User: My target is a DUF1801 domain-containing protein from a Parabacteroides species, and my binder is a nanobody. What is the site like?

Target: MIDGDFNSLAALDHYYDKQDIYTRECLLALKTIIMSVSHKIVPVRKYQIPFFCYDNFNIAFLWVHRTRIIVGFVEDKKVLSKYQTNRSKDRVMTMKINPMEDIPIDTIKNNIKKLIERYISFLTST

Starting nanobody: QVQLQESGGGLVQAGDSLRLSCTTSGSFFEFYRLGWFRQAPGEEREFGASIRRGGLTEYADSVKGRFTISRDNAKNTVYLQMNSLKAEDTAVYYCAAFLGPGEGTEPDKIYWGQGTQVTVSS

This is the structural model for those sequences.
């Protein structure tokens, strides 16, 4: 058994499980919504938080900060470097989610769809 | 899009009970906040009850203790159990589904059903 893979899966599960009941419920809803956009989306652990990847491109992350969940939408630097020669970092847009409030489901899905469309275009434009 | 269909309204006597149902179509039913509003003739639509995706409920003072909201995510259905009905509960009852801000800075969206009439006679 590769010890690193097991530890990463357990740490990812622990990240969700350690939250209070309302934050955990909201995080799992957000994970489901993000994952629903494409079967190619894979949940991974990066920088000690849940990340989501499409075909090895970063697309999103979930980060609990105080009483809010930060949903990050990630433009992977591999795609950005095609459009800007000086980019060496991912570009991140964020939104804050109050676990006690409604989830902006359509906005989240549309943001993920737009990122996937950009990545598909990148993969086919060589 | 979410489509909502209410049922279970009717004419009852004061003191009776009645259960309203609202069936939803569309994905992600378990993640919406759902609610019941009511509108008496000549009045503005007013809040009655809501239930969040995690099950937390909220009630208007006028119905607290008499009405119970519940949801069955497997059936995509939200219920309003109305006990100890009074003449003042006479209204059209609307099911609602709440969606947070859309793209950009749009305000929250509410999807409404067509409504079901509840009439309480003395």
């Amino acid at each position: 058994m590769i010890d690193g893979d097991f530890n990463s899966l357990a740490a990812l599960d622990h990240y969700y499980d350690k939250q209070d009941i309302y934050t955990r419920e909201c995080l799992l809803a957000l994970k489901t919504i993000i994952m629903s956009v494409s079967h190619k989306i894979v949940p991974v652990r990066k920088y000690q938080i849940p990340f989501f990847c499409y075909d090895n491109f970063n697309i999103a992350f979930l980060w609990v900060h105080r009483t809010r969940i930060i949903v990050g939408f990630v433009e992977d630097k591999k795609v950005l470097s095609k459009y800007q020669t000086n980019r060496s970092k991912d570009r991140v847009m964020t939104m804050k989610i109050n676990p006690m409030e409604d989830i902006p489901i359509d906005t989240i899905k549309n943001n993920i769809k737009k990122l996937i469309e950009r990545y598909i275009s990148f993969l086919t434009s060589t | 899009q979410v489509q909502l269909q209410e049922s279970g309204g009717g004419l009852v006597q004061a003191g009776d009970s009645l259960r309203l149902s609202c069936t939803t179509s569309g994905s992600f039913f378990e993640f919406y906040r759902l609610g019941w509003f009511r509108q008496a003739p000549g009045e503005e639509r007013e809040f009655g009850a809501s239930i969040r995706r995690g099950g937390l409920t909220e009630y208007a003072d006028s119905v607290k203790g008499r009405f119970t909201i519940s949801r069955d995510n497997a059936k995509n259905t939200v219920y309003l159990q109305m006990n100890s009905l009074k003449a003042e509960d006479t209204a059209v009852y609307y099911c609602a589904a709440f969606l947070g801000p859309g793209e950009g800075t749009e305000p929250d969206k509410i999807y409404w059903g067509q409504g079901t009439q509840v009439t309480v006679s003395s």

Reply: The site spans helices, a little strand surface and the loop from target Pro99 to Pro104, mixing hydrophobic and charged side chains. All structures and binding effects here are computed from modelled interfaces, not measured. Numbering is sequential along each chain, with no antibody scheme.

User: What happens with binder arginine 52 to proline in CDR2, plus tyrosine 111 to arginine in CDR3?

Reply: The starting nanobody cannot be placed reliably on the target, so neither residue has known partners. The variant ranks lower. Its placement is also uncertain, leaving no contacts to explain why.

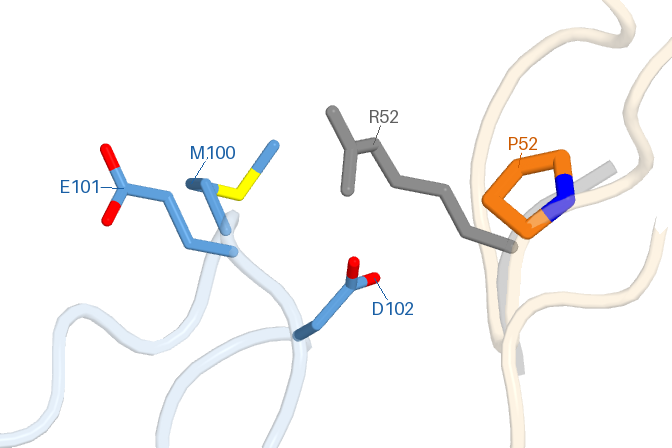
Arginine 52 to proline near target Met100, Glu101 and Asp102, with the old side chain gray, the new one orange and target residues blue. Here and below, any dashes link polar atoms that lie close in one sampled model; the text counts only contacts that most of the models share.

User: And arginine 33 to serine, in CDR1?

Reply: Binder Arg33 has no dependable contacts in the starting model. The replacement is predicted to diminish binding. It removes a long, positive side chain, but the binding position remains unresolved.

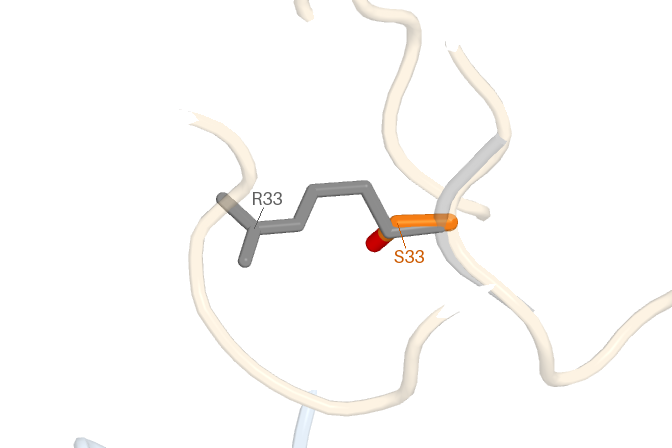
Arginine 33 to serine, with the old binder laid onto the new pose and no target residue close enough to draw.

User: What about phenylalanine 31 to aspartate with glycine 100 to methionine?

Reply: What these CDR1 and CDR3 residues touch is unclear. The predicted effect is negative. No reliable pose emerges, and losing an aromatic ring cannot be separated from losing a flexible glycine.

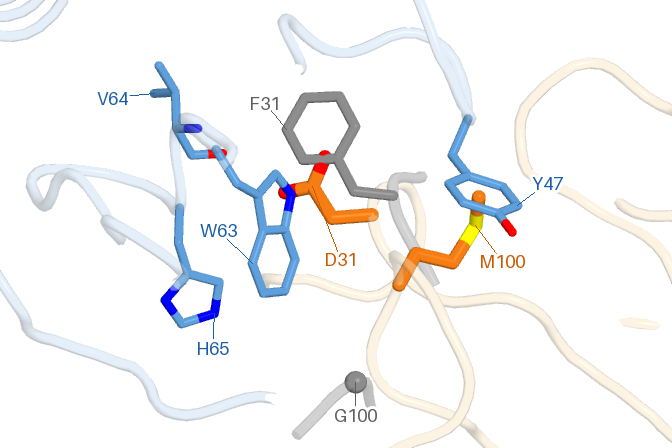
Phenylalanine 31 to aspartate and glycine 100 to methionine near target Tyr47, Trp63, Val64 and His65, with the old binder laid onto the new pose.

User: How does tyrosine 32 to histidine fare with arginine 33 to lysine?

Reply: Neither CDR1 residue has an identifiable partner. The pair is predicted to impair binding. Lysine preserves the positive charge, but the pose is unsettled and either replacement could be responsible.

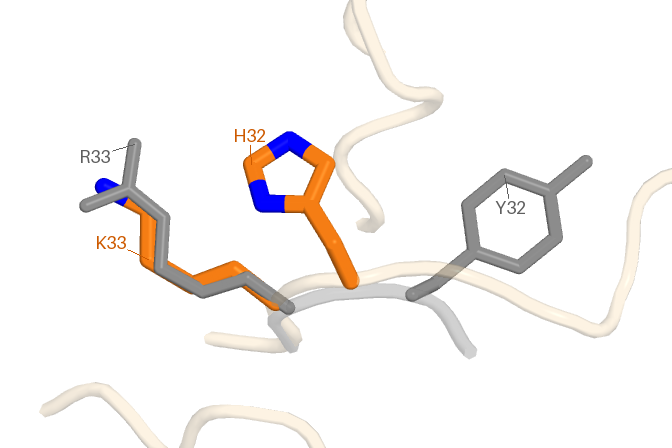
Tyrosine 32 to histidine and arginine 33 to lysine, with the old binder laid onto the new pose and no target residue nearby.

User: What does glycine 102 to leucine do?

Reply: Binder Gly102, in CDR3, has no assignable contacts. This step ranks lower. Leucine might restrict the loop, though there is no trustworthy pose to check that against.

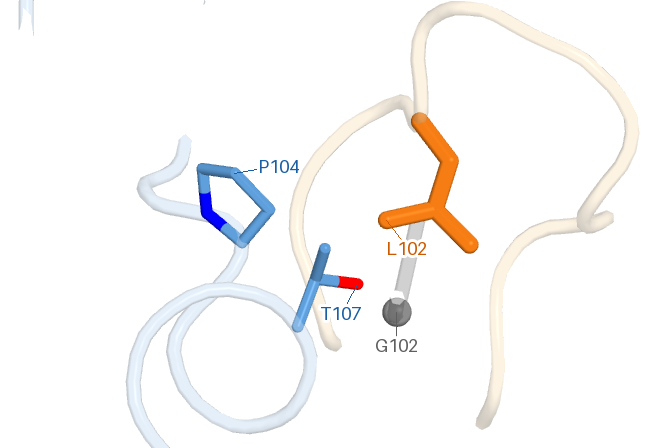
Glycine 102 to leucine near target Pro104 and Thr107, with the old binder laid onto the new pose.

User: And arginine 33 to asparagine?

Reply: The partners of binder Arg33 are still undefined. The predicted effect is negative, and the variant's uncertain placement offers no explanation. The starting sequence remains the working design.

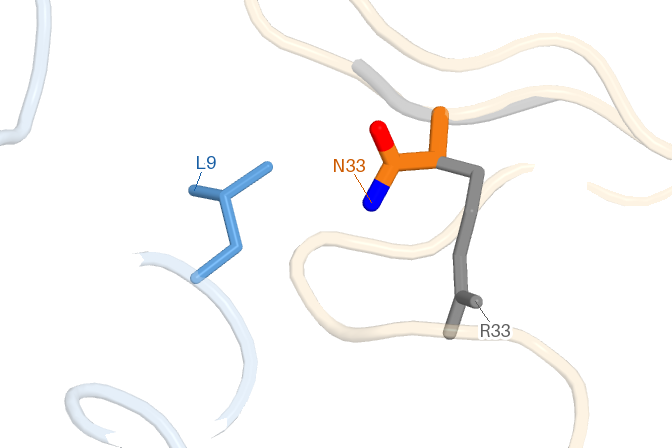
Arginine 33 to asparagine near target Leu9, with the old binder laid onto the new pose.

User: What about aspartate 108 to threonine?

Reply: Binder Asp108 lies in CDR3, with no established contacts. The replacement is predicted to improve binding and enters the working design. The nanobody now has a credible pose, in which Thr108 only grazes target Asp102. Removing a negative charge near that acidic residue may matter more than the contact itself.

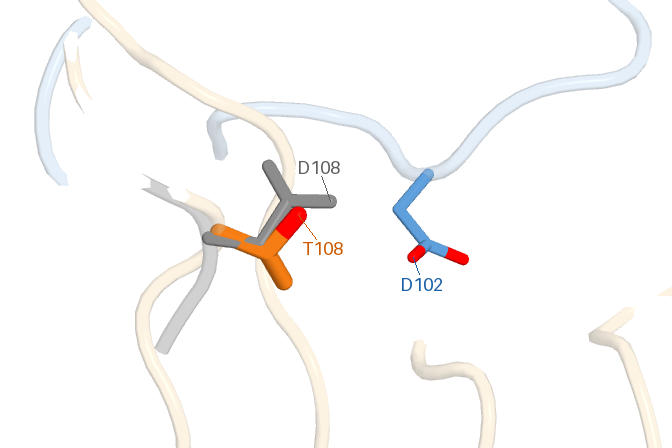
Aspartate 108 to threonine beside target Asp102.

User: How about phenylalanine 28 to leucine with leucine 99 to serine?

Reply: In CDR1, Phe28 rests against target Ile33, Ser36, Ile105 and Lys109, while Leu99 in CDR3 meets target Ile105 and Asp106. The pair ranks higher, and both are carried forward. Leu28 retains the ring's partners except Ile105, and Ser99 hydrogen-bonds to that isoleucine's backbone. A small polar side chain may suit this exposed backbone, although neither replacement is tested alone.

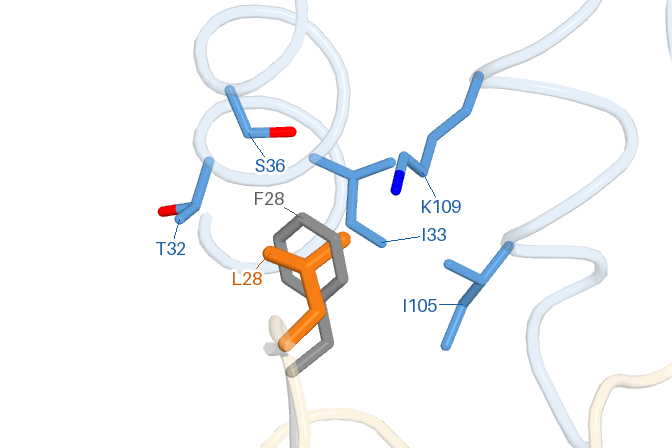
Phenylalanine 28 to leucine among target Thr32, Ile33, Ser36, Ile105 and Lys109.

User: What happens with phenylalanine 31 to tyrosine plus arginine 33 to proline?

Reply: Binder Phe31 lies on target Ala29, Thr32 and Ile33, and binder Arg33 leans against target Asp102. This step ranks far lower and is set aside. The model loses its reliable pose. Proline might distort CDR1 while removing a positive charge beside Asp102, but this pair alone cannot assign blame.

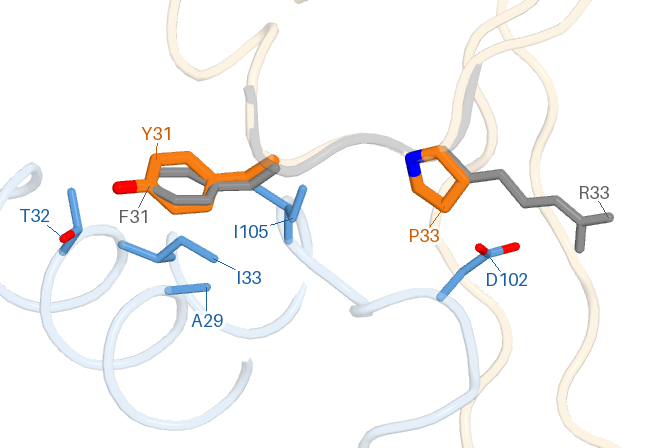
Phenylalanine 31 to tyrosine and arginine 33 to proline, laid onto the earlier pose near target Ala29, Thr32, Ile33, Asp102 and Ile105.

User: And phenylalanine 31 to tyrosine plus glycine 54 to leucine?

Reply: Binder Phe31 has those same helix contacts, while Gly54 in CDR2 has no consistent partner. The pair is predicted to boost binding, and both join the working design. Tyr31 sits against target Ala29, Thr32 and Ile105, and Leu54 reaches target Tyr22, Glu25 and Met100. Covering that extra surface plausibly helps, though the credit cannot be divided. Since tyrosine is tolerated here, proline becomes the likelier culprit in the previous step.

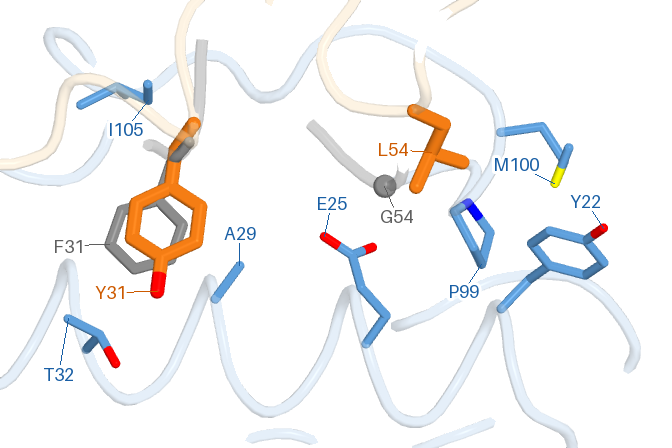
Phenylalanine 31 to tyrosine and glycine 54 to leucine with target Tyr22, Glu25, Ala29, Thr32, Met100 and Ile105.

User: What does arginine 33 to asparagine do in this working design?

Reply: Binder Arg33 lies against target Asp102 and forms a salt bridge with it. The replacement is predicted to impair binding. Asn33 hydrogen-bonds to Asp102 instead, and binder Arg52 shifts its salt bridge from target Glu101 to Asp102. Binder Leu54 loses target Glu25, while binder Ser99 shifts its packing from target Asp106 to Pro104 and Ile105. A short, neutral amide probably serves this acidic loop less well than arginine.

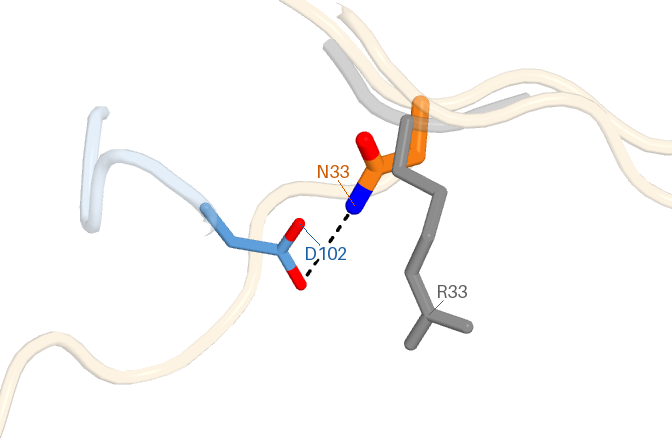
Arginine 33 to asparagine beside target Asp102.

User: What if arginine 33 to asparagine comes with glutamate 58 to aspartate?

Reply: Binder Arg33 pairs with target Asp102, whereas Glu58 in CDR2 makes no lasting contact. The predicted effect is negative. Asn33 again hydrogen-bonds to Asp102, binder Arg52 switches partners as before, and Asp58 stays unengaged. Losing arginine probably accounts for the result.

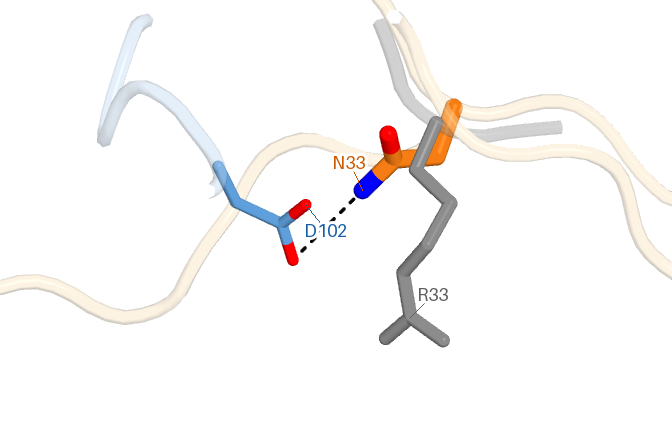
Arginine 33 to asparagine, shown with target Asp102.

User: And arginine 33 to asparagine with leucine 56 to arginine?

Reply: Binder Arg33 has its salt bridge, while Leu56 in CDR2 has no regular partner. This combination ranks lower, so the working design stands. The rearrangement around Asn33 largely recurs, and Arg56 finds no stable contact. The binder's net charge is preserved, which suggests that where the charge sits matters.

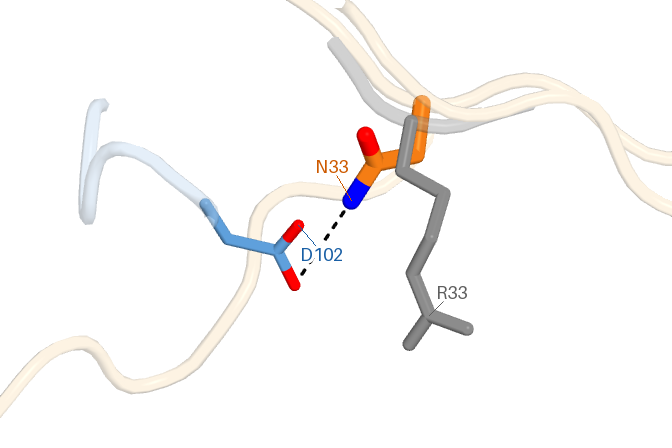
Arginine 33 to asparagine next to target Asp102.

User: What about proline 101 to glycine with threonine 105 to arginine?

Reply: In CDR3, Pro101 just brushes target Pro104, and Thr105 has no persistent contact. The variant ranks about the same and is not adopted. Gly101 and Arg105 are similarly peripheral. Binder Arg52 gains a salt bridge to target Asp102, but binder Ser99 and Gly100 lose hydrogen bonds to the backbones of target Ile105 and Ile103, and binder Glu106 no longer rests on target Thr107. These changes may offset each other.

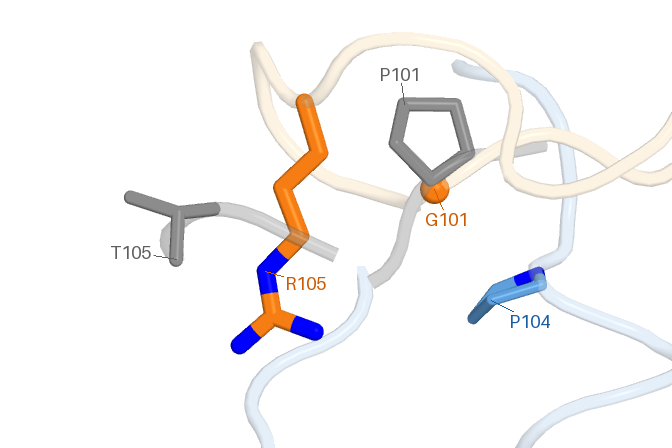
Proline 101 to glycine and threonine 105 to arginine, shown with target Pro104.

User: How does glycine 100 to asparagine fare?

Reply: Binder Gly100 hydrogen-bonds to target Ile103, backbone to backbone. Predicted binding is essentially unchanged, and glycine stays. Asn100 hydrogen-bonds to target Thr107, which loses its packing with binder Glu106. Binder Ser99 trades its bond to the target Ile105 backbone for one to Asp106, and binder Pro101 meets target Asp102. This looks like an even exchange.

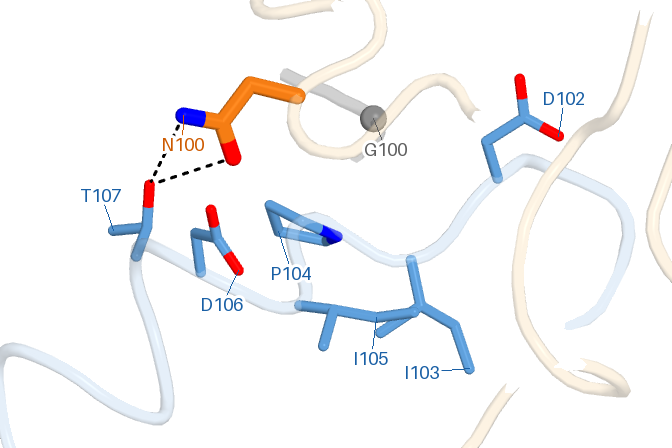
Glycine 100 to asparagine alongside target Asp102 through Thr107.

User: And tyrosine 31 to methionine?

Reply: Binder Tyr31 contacts target Ala29, Thr32 and Ile105. The replacement is predicted to diminish binding sharply. Met31 keeps those partners and adds target Ile33, while binder Arg52 gains a salt bridge to target Asp102. However, binder Leu54 loses target Met100, and binder Glu106 loses its packing on target Thr107. The contacts alone hardly explain so large a drop. Perhaps a rigid aromatic ring supports this interface better than a flexible chain.

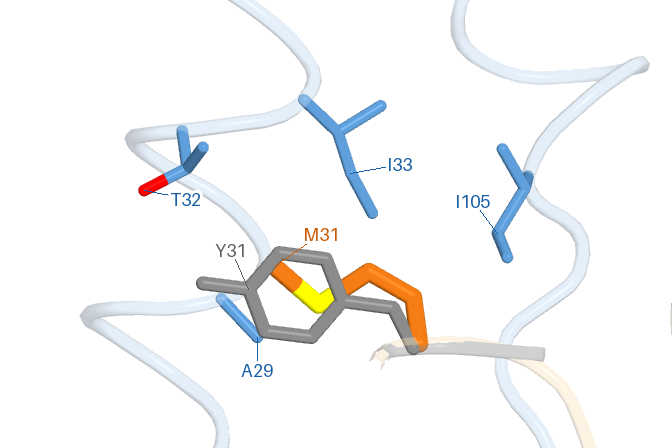
Tyrosine 31 to methionine among target Ala29, Thr32, Ile33 and Ile105.

User: Which design ranks highest overall?

Reply: It is the working design carrying aspartate 108 to threonine, phenylalanine 28 to leucine, leucine 99 to serine, phenylalanine 31 to tyrosine and glycine 54 to leucine. It ranks far higher than the start, and its interface is modelled with confidence.

Final nanobody: QVQLQESGGGLVQAGDSLRLSCTTSGSLFEYYRLGWFRQAPGEEREFGASIRRLGLTEYADSVKGRFTISRDNAKNTVYLQMNSLKAEDTAVYYCAAFSGPGEGTEPTKIYWGQGTQVTVSS

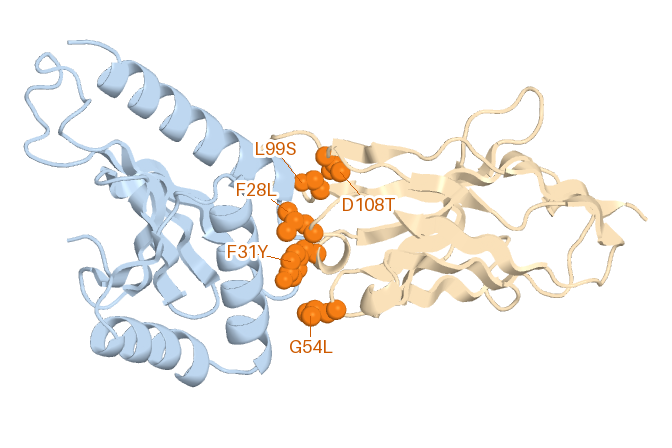
The final complex, with the target pale blue, the binder pale orange and side chains that differ from the start as orange spheres.

User: So what does this target want from a binder?

Reply: On the target's helices, the predictions favor hydrophobic packing: an aromatic ring at binder position 31 against target Ala29, Thr32 and Ile105, binder Leu28 against target Ile33 and Lys109, and binder Leu54 against target Tyr22, Glu25 and nearby Met100. Both leucines are supported only by paired replacements.

They also favor well-placed positive charges, with binder Arg33, Arg52 and Arg53 pairing with target Asp102, Glu101 and Glu25, respectively. In CDR3, small Ser99 and Gly100 hydrogen-bond to the target backbone. Binder Tyr32 and Tyr111 hydrogen-bond to target Asp106, while binder Glu103 and Glu106 engage target Arg68 and Thr107.

The predictions argue against giving up binder Arg33, placing methionine at position 31 or keeping aspartate at position 108. Extra arginines at positions 56 and 105, where they find no partner, show no benefit in the combinations tried.